Side-chain replacements in a minibinder against a Paenibacillus TetR-family protein

The surface covered by this 68-residue minibinder is mostly helical, with aromatic and aliphatic side chains lying among polar and charged ones. It belongs to a Paenibacillus protein containing a Firmicutes-type TetR transcriptional regulator C-terminal domain. Nothing here is measured; structures and binding effects alike are computed.

Target sequence: MTGILLIAQIVSSYPLSVRIFEEFSRHAEFLKIMFGTNGDLSYANRYKNFLAEQMIDKFSYLQPQDEKMHIPRDYLIAYMSSANFGILMHWLESGMKQTPQQMGRIMAQIINYGPIISSGLREK

Starting binder: MSEELFKELKEFAERIAEAAVEELKGDPEAYRAAKRALEIIRNAPDPSNADELLGLLGSMITYAFSSQ

Predicted complex (target, then binder):
């Protein structure tokens, strides 16, 4: 991120996302119990539904005109909420091999560029 | 949910809200929302509040990941 709002971009880059992954790491056993395969699946679904509800407002603000959306909003929201949850759970269940800082960068890359371009499987 | 699981949910939610309060000072609306969330979490007395805490978690986490 460069250009017009460089200072604001620097200040806002990953700070809360990294802190969130730090807290995921600190509470990893609780999160695996609550949301994992041995937990009550209703809590995982409730959490994903709340993520989706918050995305409705955010995405409507970013693009208020339905006709300018290249894919229907409901599919985008379902994808984003499920992917964010899946990335979290995979990281926790596989032993947190990446640091919270690395996870913040991974999340930002996937969110901004999508999985195929951000991973380098295909160039833009 | 059990009282033990709720206590852990509350502790986790409180930590996320505290992080949001610290990191969102540059966004006044988000900051006020984070402070309100922290107050609600701290005052939640028992597992009947679990859905509310999950909702606040979802809100703060969605905001953070969408603002990158």
């Amino acid at each position: 991120m460069t250009g017009i709002l460089l200072i604001a971009q620097i200040v806002s880059s990953y700070p809360l996302s990294v802190r969130i992954f730090e807290e995921f790491s600190r509470h990893a056993e609780f999160l695996k119990i609550m949301f994992g395969t041995n937990g009550d699946l209703s809590y995982a679904n409730r959490y994903k539904n709340f993520l989706a509800e918050q995305m409705i407002d955010k995405f409507s603000y970013l693009q208020p005109q339905d006709e300018k959306m290249h894919i229907p909003r409901d599919y985008l929201i379902a994808y984003m909420s499920s992917a964010n949850f899946g990335i979290l759970m995979h990281w926790l269940e596989s032993g947190m091999k990446q640091t919270p800082q690395q996870m913040g960068r991974i999340m930002a890359q996937i969110i901004n560029y999508g999985p195929i371009i951000s991973s380098g499987l295909r160039e833009k | 949910m059990s009282e033990e699981l709720f206590k852990e949910l509350k502790e986790f939610a409180e930590r996320i809200a505290e992080a949001a309060v610290e990191e969102l000072k540059g966004d006044p609306e988000a900051y006020r929302a984070a402070k309100r969330a922290l107050e609600i979490i701290r005052n939640a007395p028992d597992p009947s509040n679990a859905d509310e805490l999950l909702g606040l978690l979802g809100s703060m986490i969605t905001y953070a990941f969408s603002s990158q």

The binder meets the target mainly through helices 1 and 3. Each mutant is compared with the parent sequence, meaning the best design so far. Residues are the binder's unless marked as the target's.

Problem: The mutant carries L5M, A19V and L57I. In helix 1, L5 rests on target F30 and A19 on target R19; L57 in helix 3 has no lasting contact. Do these replacements weaken or strengthen the association?

Solution: They are predicted to strengthen it, and this becomes the parent sequence. M5 meets target M34, V19 spans target R19 and E23, and I57 grazes target Y47. Valine's extra bulk may improve packing, but no replacement can be credited alone.

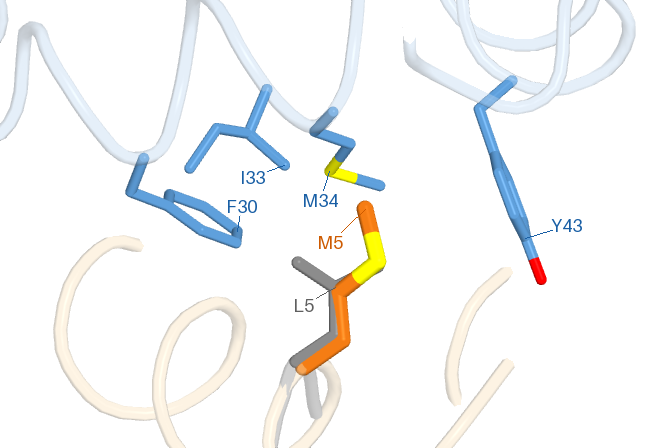
L5M near target F30 and M34, with the old side chain gray, the new one orange and target residues blue. Throughout, dashed lines are the polar contacts of just the one model drawn; a bond that most other predictions lack is treated as absent in the text.

Problem: A20F and G58Q alter a helix 1 alanine that grazes target L16 and a helix 3 glycine that skims target Y47, L51 and Q54. Claim: this mutant and the parent sequence bind about equally. True or false?

Solution: False; it is predicted to bind worse. F20 covers target L16 and I20, while Q58 hydrogen-bonds to target Y47 and meets target F50 and L51. L24 loses target L16, so added bulk may disturb existing packing.

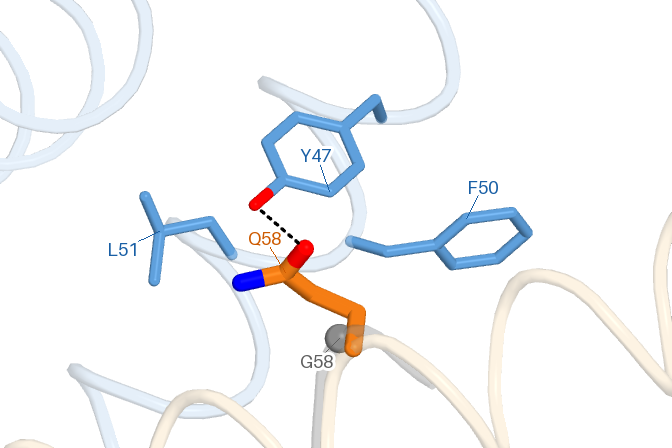
G58Q with target Y47, F50 and L51.

Problem: G58Y replaces the same glycine, and Q68T changes the terminal residue, which lies against target A108. What happens to binding?

Solution: Predicted binding falls sharply. Y58 reaches target F35, Y47 and F85, and T68 adds a backbone hydrogen bond to target N112. However, L9, L54 and T62 lose contacts, suggesting that the ring wedges the surfaces apart.

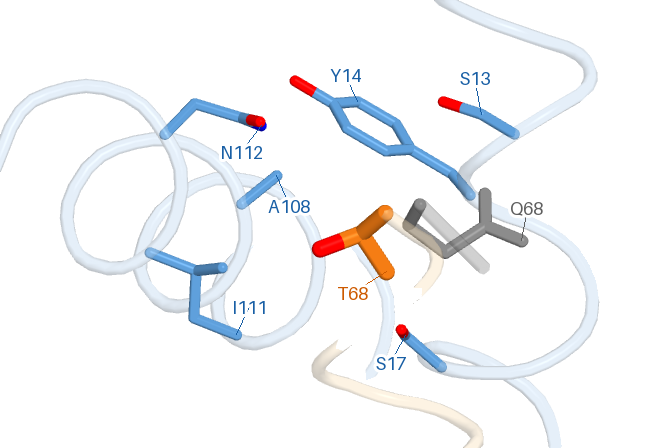
Q68T with target A108 and N112.

Problem: The replacements are E22V, S66K and S67D. E22 in helix 1 forms a salt bridge with target R19; in helix 3, S66 touches target K58, as S67 does faintly. Is binding diminished?

Solution: Yes, the prediction is weaker binding. V22 and D67 make no stable contact, while K66 stays against target K58. Losing a salt bridge and bringing two lysines together are both plausible costs.

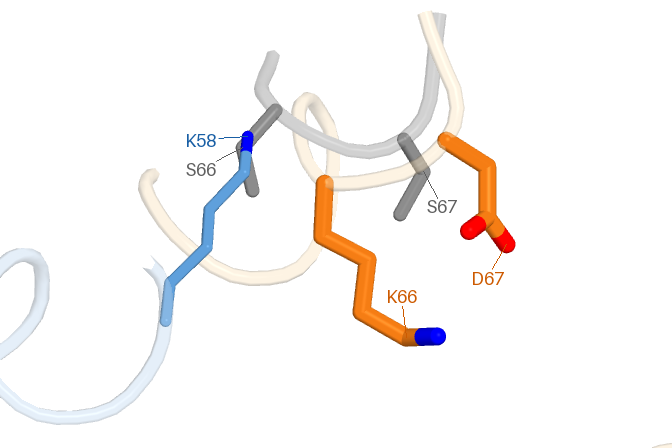
S66K and S67D beside target K58.

Problem: V19W, I57Y and T62F introduce aromatic rings. V19 contacts target R19 and E23, I57 grazes target Y47, and T62 in helix 3 meets target Q54 and M55. Does the mutant weaken or strengthen the association?

Solution: It is predicted to weaken it greatly. No reliable bound arrangement emerges, so contacts cannot explain the result. The rings may simply be too large together.

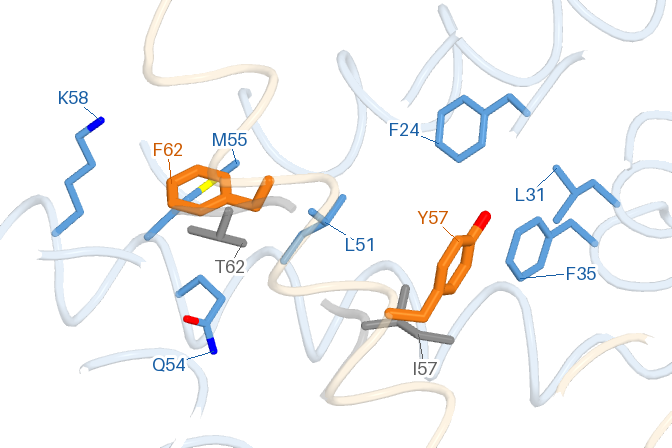
T62F and I57Y among target F24, F35, Q54 and M55.

Problem: The mutant combines R15Y, I61V and T62N. R15 in helix 1 pairs with target E23 and touches target H27, near the positive target R19. I61 in helix 3 contacts target I20 and F24, and T62 target Q54 and M55. Claim: mutant and parent sequence bind about equally. True or false?

Solution: True, as computed, and the parent sequence stays. Y15 retains the packing without the salt bridge, V61 loses target I20, and N62 hydrogen-bonds to the backbone of target L51. Gains and losses may cancel.

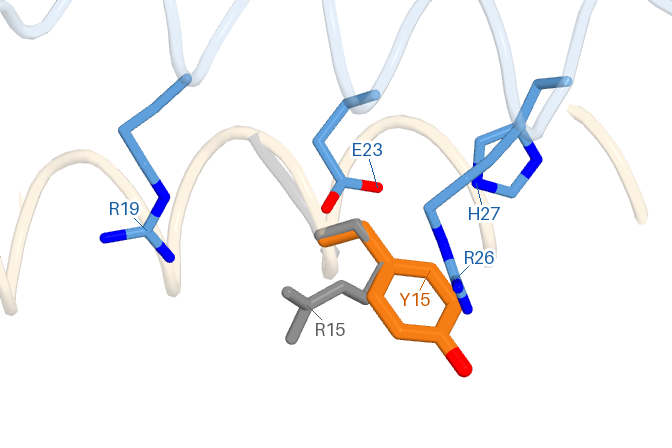
R15Y with target R19, E23 and H27.

Problem: L9P and E23D both fall in helix 1. L9 lies on target F30 and M34; binder E23 touches target L16 and forms a salt bridge with target R19. What happens to binding?

Solution: It is expected to drop steeply, and the binder cannot be placed with confidence. Proline lacks the amide hydrogen that helical bonding needs, so a disrupted helix is a reasonable guess.

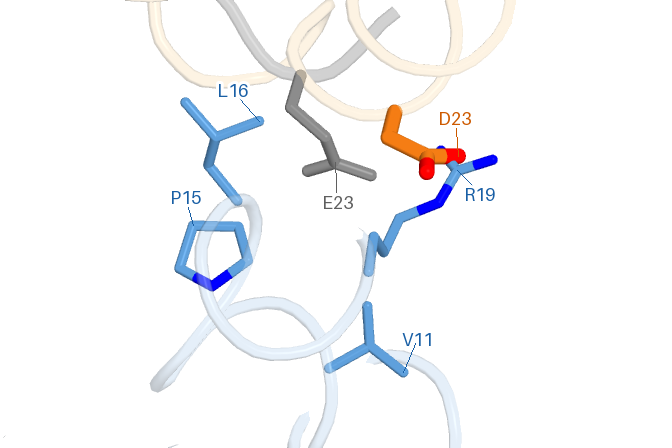
E23D near target L16 and R19, with the mutant laid onto the pose of the parent sequence.

Problem: D51M and G58M put methionines in helix 3. D51 forms a salt bridge with target R46 and touches target F50; G58 skims target Y47, L51 and Q54. Is binding diminished?

Solution: Yes, greatly, in the prediction. M51 lies against target Y43 and R46, and M58 against target Y47 and F50, while L54 and S66 lose contacts. The missing charge pair and crowding at position 58 may both contribute.

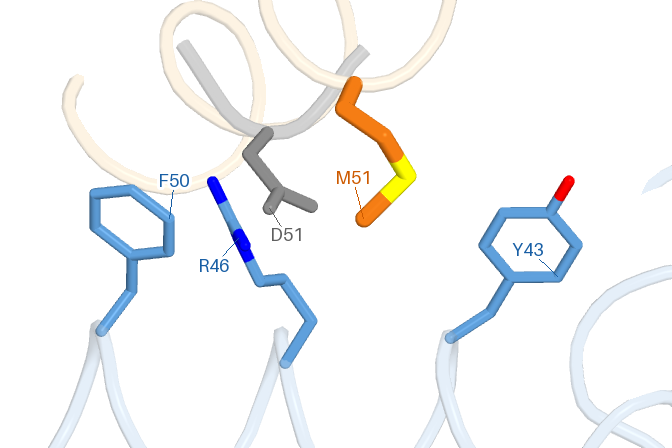
D51M with target Y43, R46 and F50.

Problem: The mutant carries M5Q, R15K and F65Q. M5 touches target M34, R15 target E23 and H27, and F65 in helix 3 target S17, F21, M107 and I111. Is the association weakened or strengthened?

Solution: The modelled association is much weaker. Q5 only brushes target F30, K15 keeps target E23, and Q65 exchanges its packing for a hydrogen bond to target N84. That bond probably cannot repay the lost nonpolar burial.

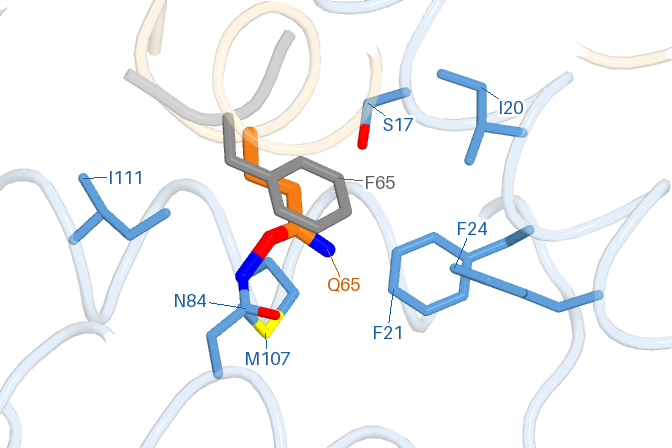
F65Q among target F21, N84, M107 and I111.

Problem: E11D, R15H and E23N alter helix 1. E11 grazes target H27, R15 pairs with target E23, and binder E23 pairs with target R19. Claim: binding is about equal to that of the parent sequence. True or false?

Solution: True by prediction, so none is kept. D11 still grazes target H27, H15 hydrogen-bonds to it, and N23 touches target L16. The salt bridges to target R19 vanish, perhaps offset by the new bond and reduced repulsion at position 15.

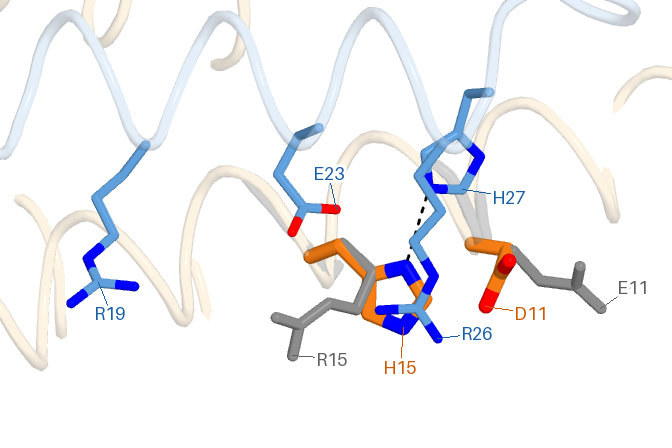
R15H and E11D with target E23, R26 and H27.

Problem: E8R changes a helix 1 residue resting on target F30, and G58A adds a methyl group where glycine skims target Y47, L51 and Q54. What happens to binding?

Solution: It is predicted to rise, and this mutant becomes the parent sequence. R8 stays on target F30, A58 nestles against target Y47, F50 and L51, and M5 and F12 gain contacts. Alanine plausibly fills a small gap and steadies the helix, though E8R may also contribute.

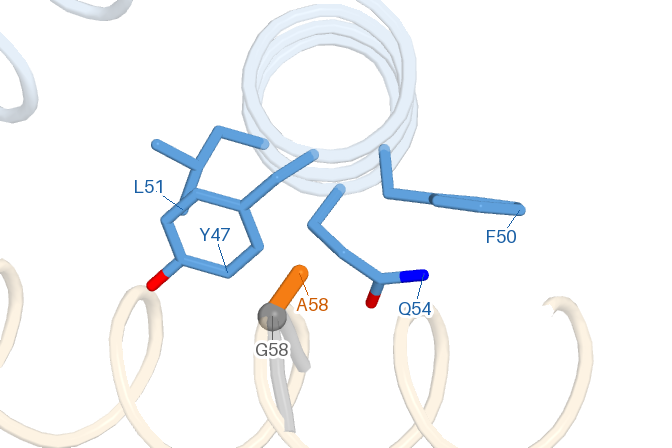
G58A with target Y47, F50, L51 and Q54.

Problem: The replacements are A20L, A58K and S59A. A20 grazes target L16, A58 sits against target Y47, F50 and L51, and neighboring S59 touches target Q54. Is binding diminished?

Solution: Yes, computed binding is diminished. The binder shifts, with L20 on target L16, binder K58 on target Y47 and S81, and A59 on target M55. A long, charged side chain probably fits poorly in alanine's nonpolar niche.

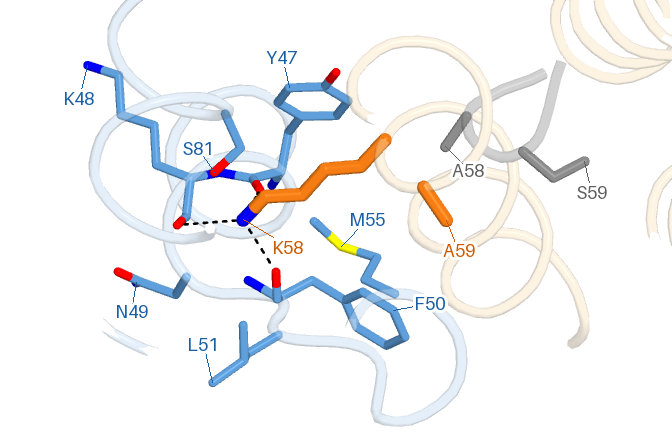
A58K and S59A with target Y47, M55 and S81.

Problem: L24F changes a loop residue lying on target L16, and A58Y replaces the alanine against target Y47, F50 and L51. Does this weaken or strengthen the association?

Solution: It weakens it severely in the model. F24 keeps target L16, but Y58 merely brushes target Y43, and M1, L9 and I16 lose interactions. Again, position 58 seems to lack room for a ring.

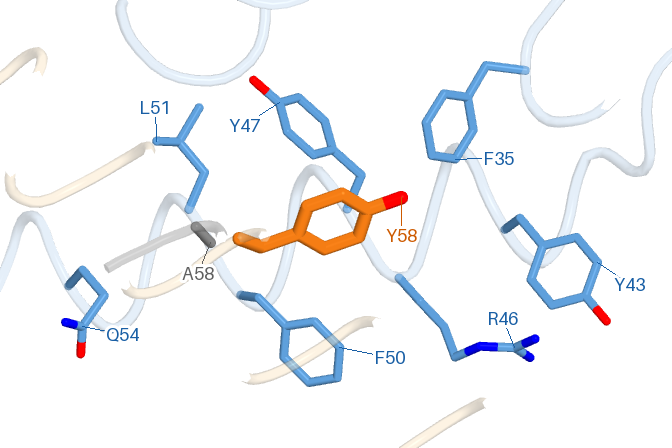
A58Y with target Y43, Y47, F50 and L51.

Problem: The mutant combines M5L, D51K and A64R. M5 contacts target F30, I33 and M34, D51 pairs with target R46, and A64 in helix 3 touches target L16. Claim: it binds about as well as the parent sequence. True or false?

Solution: False; predicted binding is worse. L5 keeps only target F30, K51 sits near the like-charged target R46, and R64 reaches target V11. The binder shifts and F65 loses some packing, possibly through charge repulsion and added bulk.

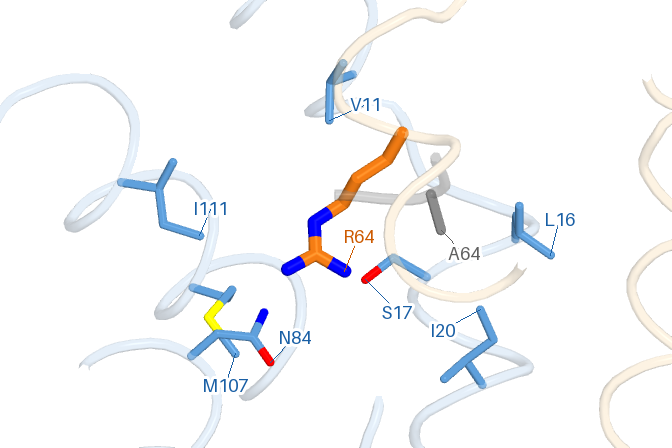
A64R with target V11, L16 and S17.

Problem: M5L comes with R15K. M5 touches target F30, I33 and M34; R15 pairs with target E23 and touches target H27, close to target R19 and R26. What happens to binding?

Solution: It is expected to stay put, and the parent sequence is retained. L5 holds target F30, and K15 lies on target E23 and H27 with neither the salt bridge nor the close like charges. Both positions appear to accept conservative replacements.

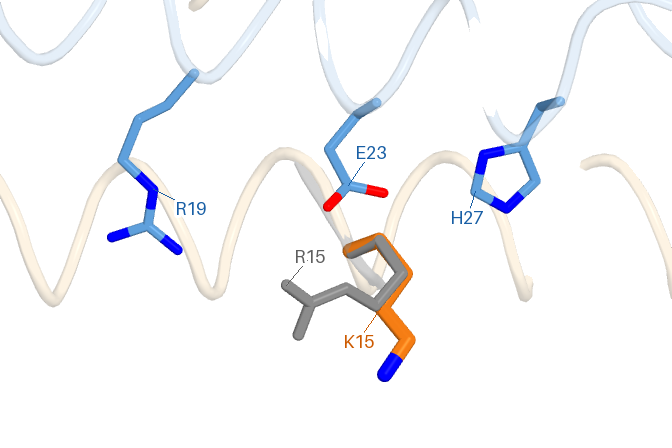
R15K with target R19, E23 and H27.

Problem: M5L, replacing that same methionine, now comes with F65D. F65 sits among target S17, F21, N84 and M107. Is binding diminished?

Solution: Yes, it is predicted to be. L5 touches target F30, D65 only hydrogen-bonds to target N84, and the binder shifts. Since M5L is tolerated alongside R15K, the likelier cause is trading a ring for a charge in a largely nonpolar site.

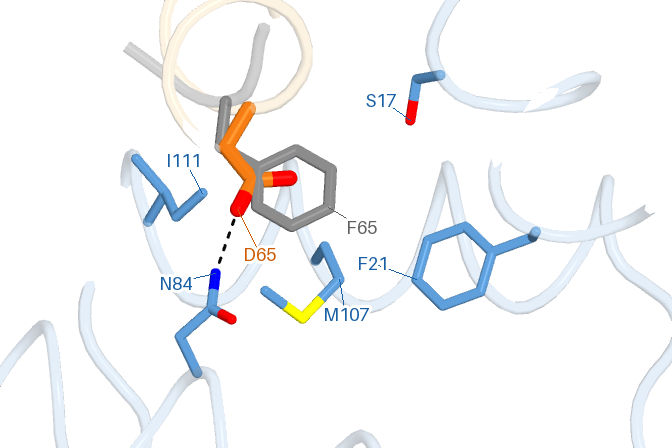
F65D among target S17, F21, N84 and M107.

Problem: E11N and Q68F alter residues with only glancing contacts, E11 with target H27 and Q68 with target P15, S17 and N112. Do they weaken or strengthen the association?

Solution: Neither, by prediction, and they are not kept. N11 still grazes target H27, while F68 spreads over target Y14, S17, M107, A108 and I111. The contacts do not explain why this extra packing brings no gain.

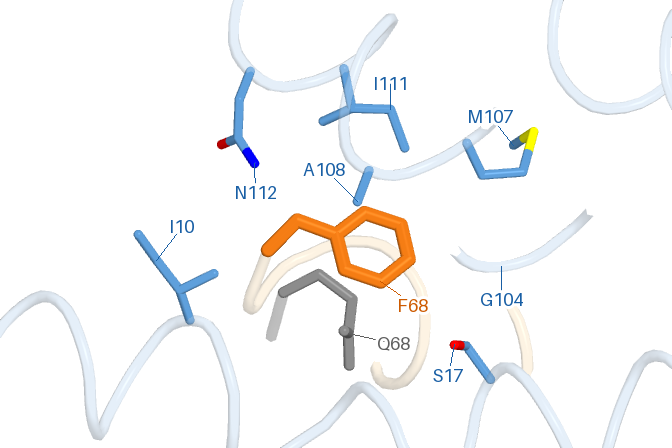
Q68F with target S17, M107, A108 and I111.

Problem: The mutant carries R8K, Y31H and S67N. R8 rests on target F30, Y31 in helix 2 has no lasting target contact, and S67 brushes target K58. Claim: mutant and parent sequence bind about equally. True or false?

Solution: True in the model, so the parent sequence stands. Each new residue repeats its predecessor's contacts or lack of them, probably because the replacements are conservative or peripheral.

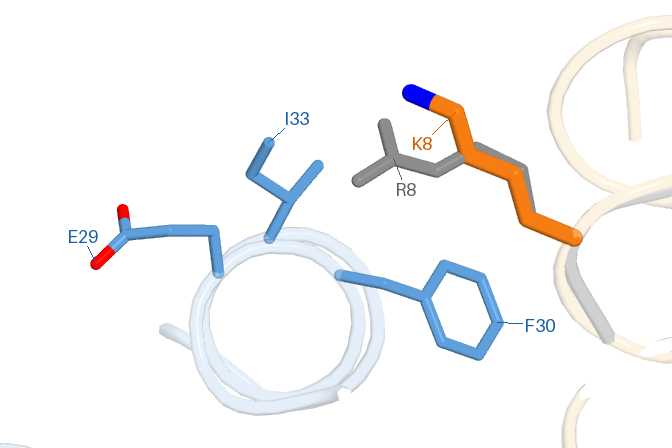
R8K with target E29, F30 and I33.

Problem: D51G, L54K and A64S alter helix 3. D51 pairs with target R46, L54 lies among target M34, F35, Y43 and F50, and A64 touches target L16. What happens to binding?

Solution: Predicted binding goes far down. G51 loses contact, K54 keeps only target M34 and F35, and S64 stays on target L16. The binder shifts and M1 leaves target Y43. A charge in a hydrophobic cluster and the lost salt bridge are both likely costs.

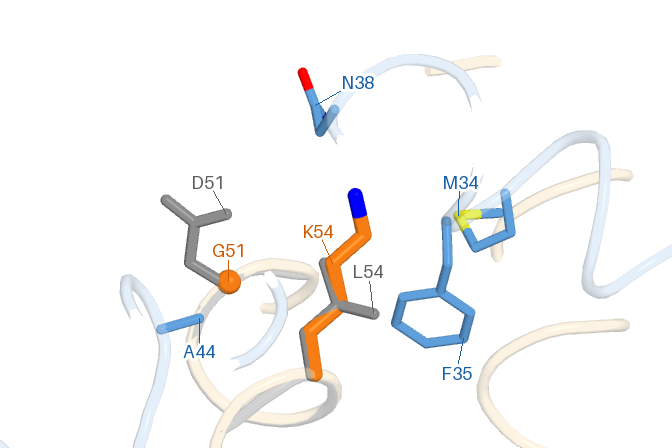
L54K and D51G near target M34 and F35, with the old binder laid onto the new pose.

The best design is the E8R and G58A mutant, which also inherits L5M, A19V and L57I. It is predicted to bind far better than the starting binder, with a confidently modelled interface.

Final sequence: MSEEMFKRLKEFAERIAEVAVEELKGDPEAYRAAKRALEIIRNAPDPSNADELLGLIASMITYAFSSQ

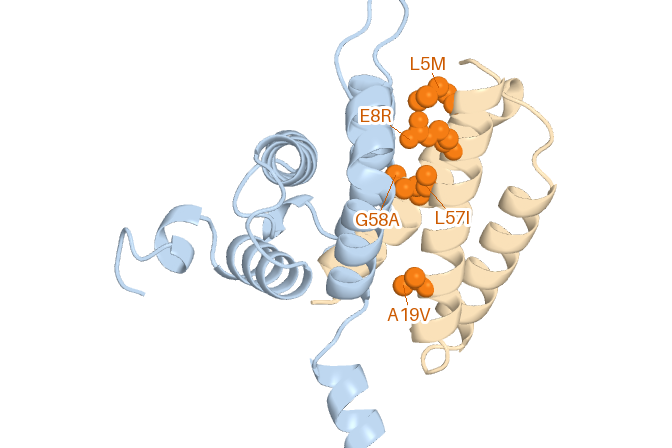
The final complex, with the target pale blue, the binder pale orange and side chains differing from the start as orange spheres.

The predictions favor a hydrophobic face built from two helices. Helix 1 sets M5, L9, F12 and I16 against the patch around target I20, F24, F30 and M34. Helix 3 supplies aliphatic L54 and I61, and an aromatic F65 beside target F21 and M107. Position 58 appears to suit alanine, since every mutant with something larger there fares worse, although each also carries other replacements.

Among charged contacts, the predictions favor an acid at position 51 facing target R46. Acids at positions 22 and 23 pair with target R19, though those bridges can be lost without a net cost, and positions 11, 15 and 68 accept some variety. The features to avoid, as inferred from combined replacements, are bulk at 58, polar or charged side chains at 54 and 65, loss of the acid at 51, proline within helix 1, and several new rings crowded into the interface at once.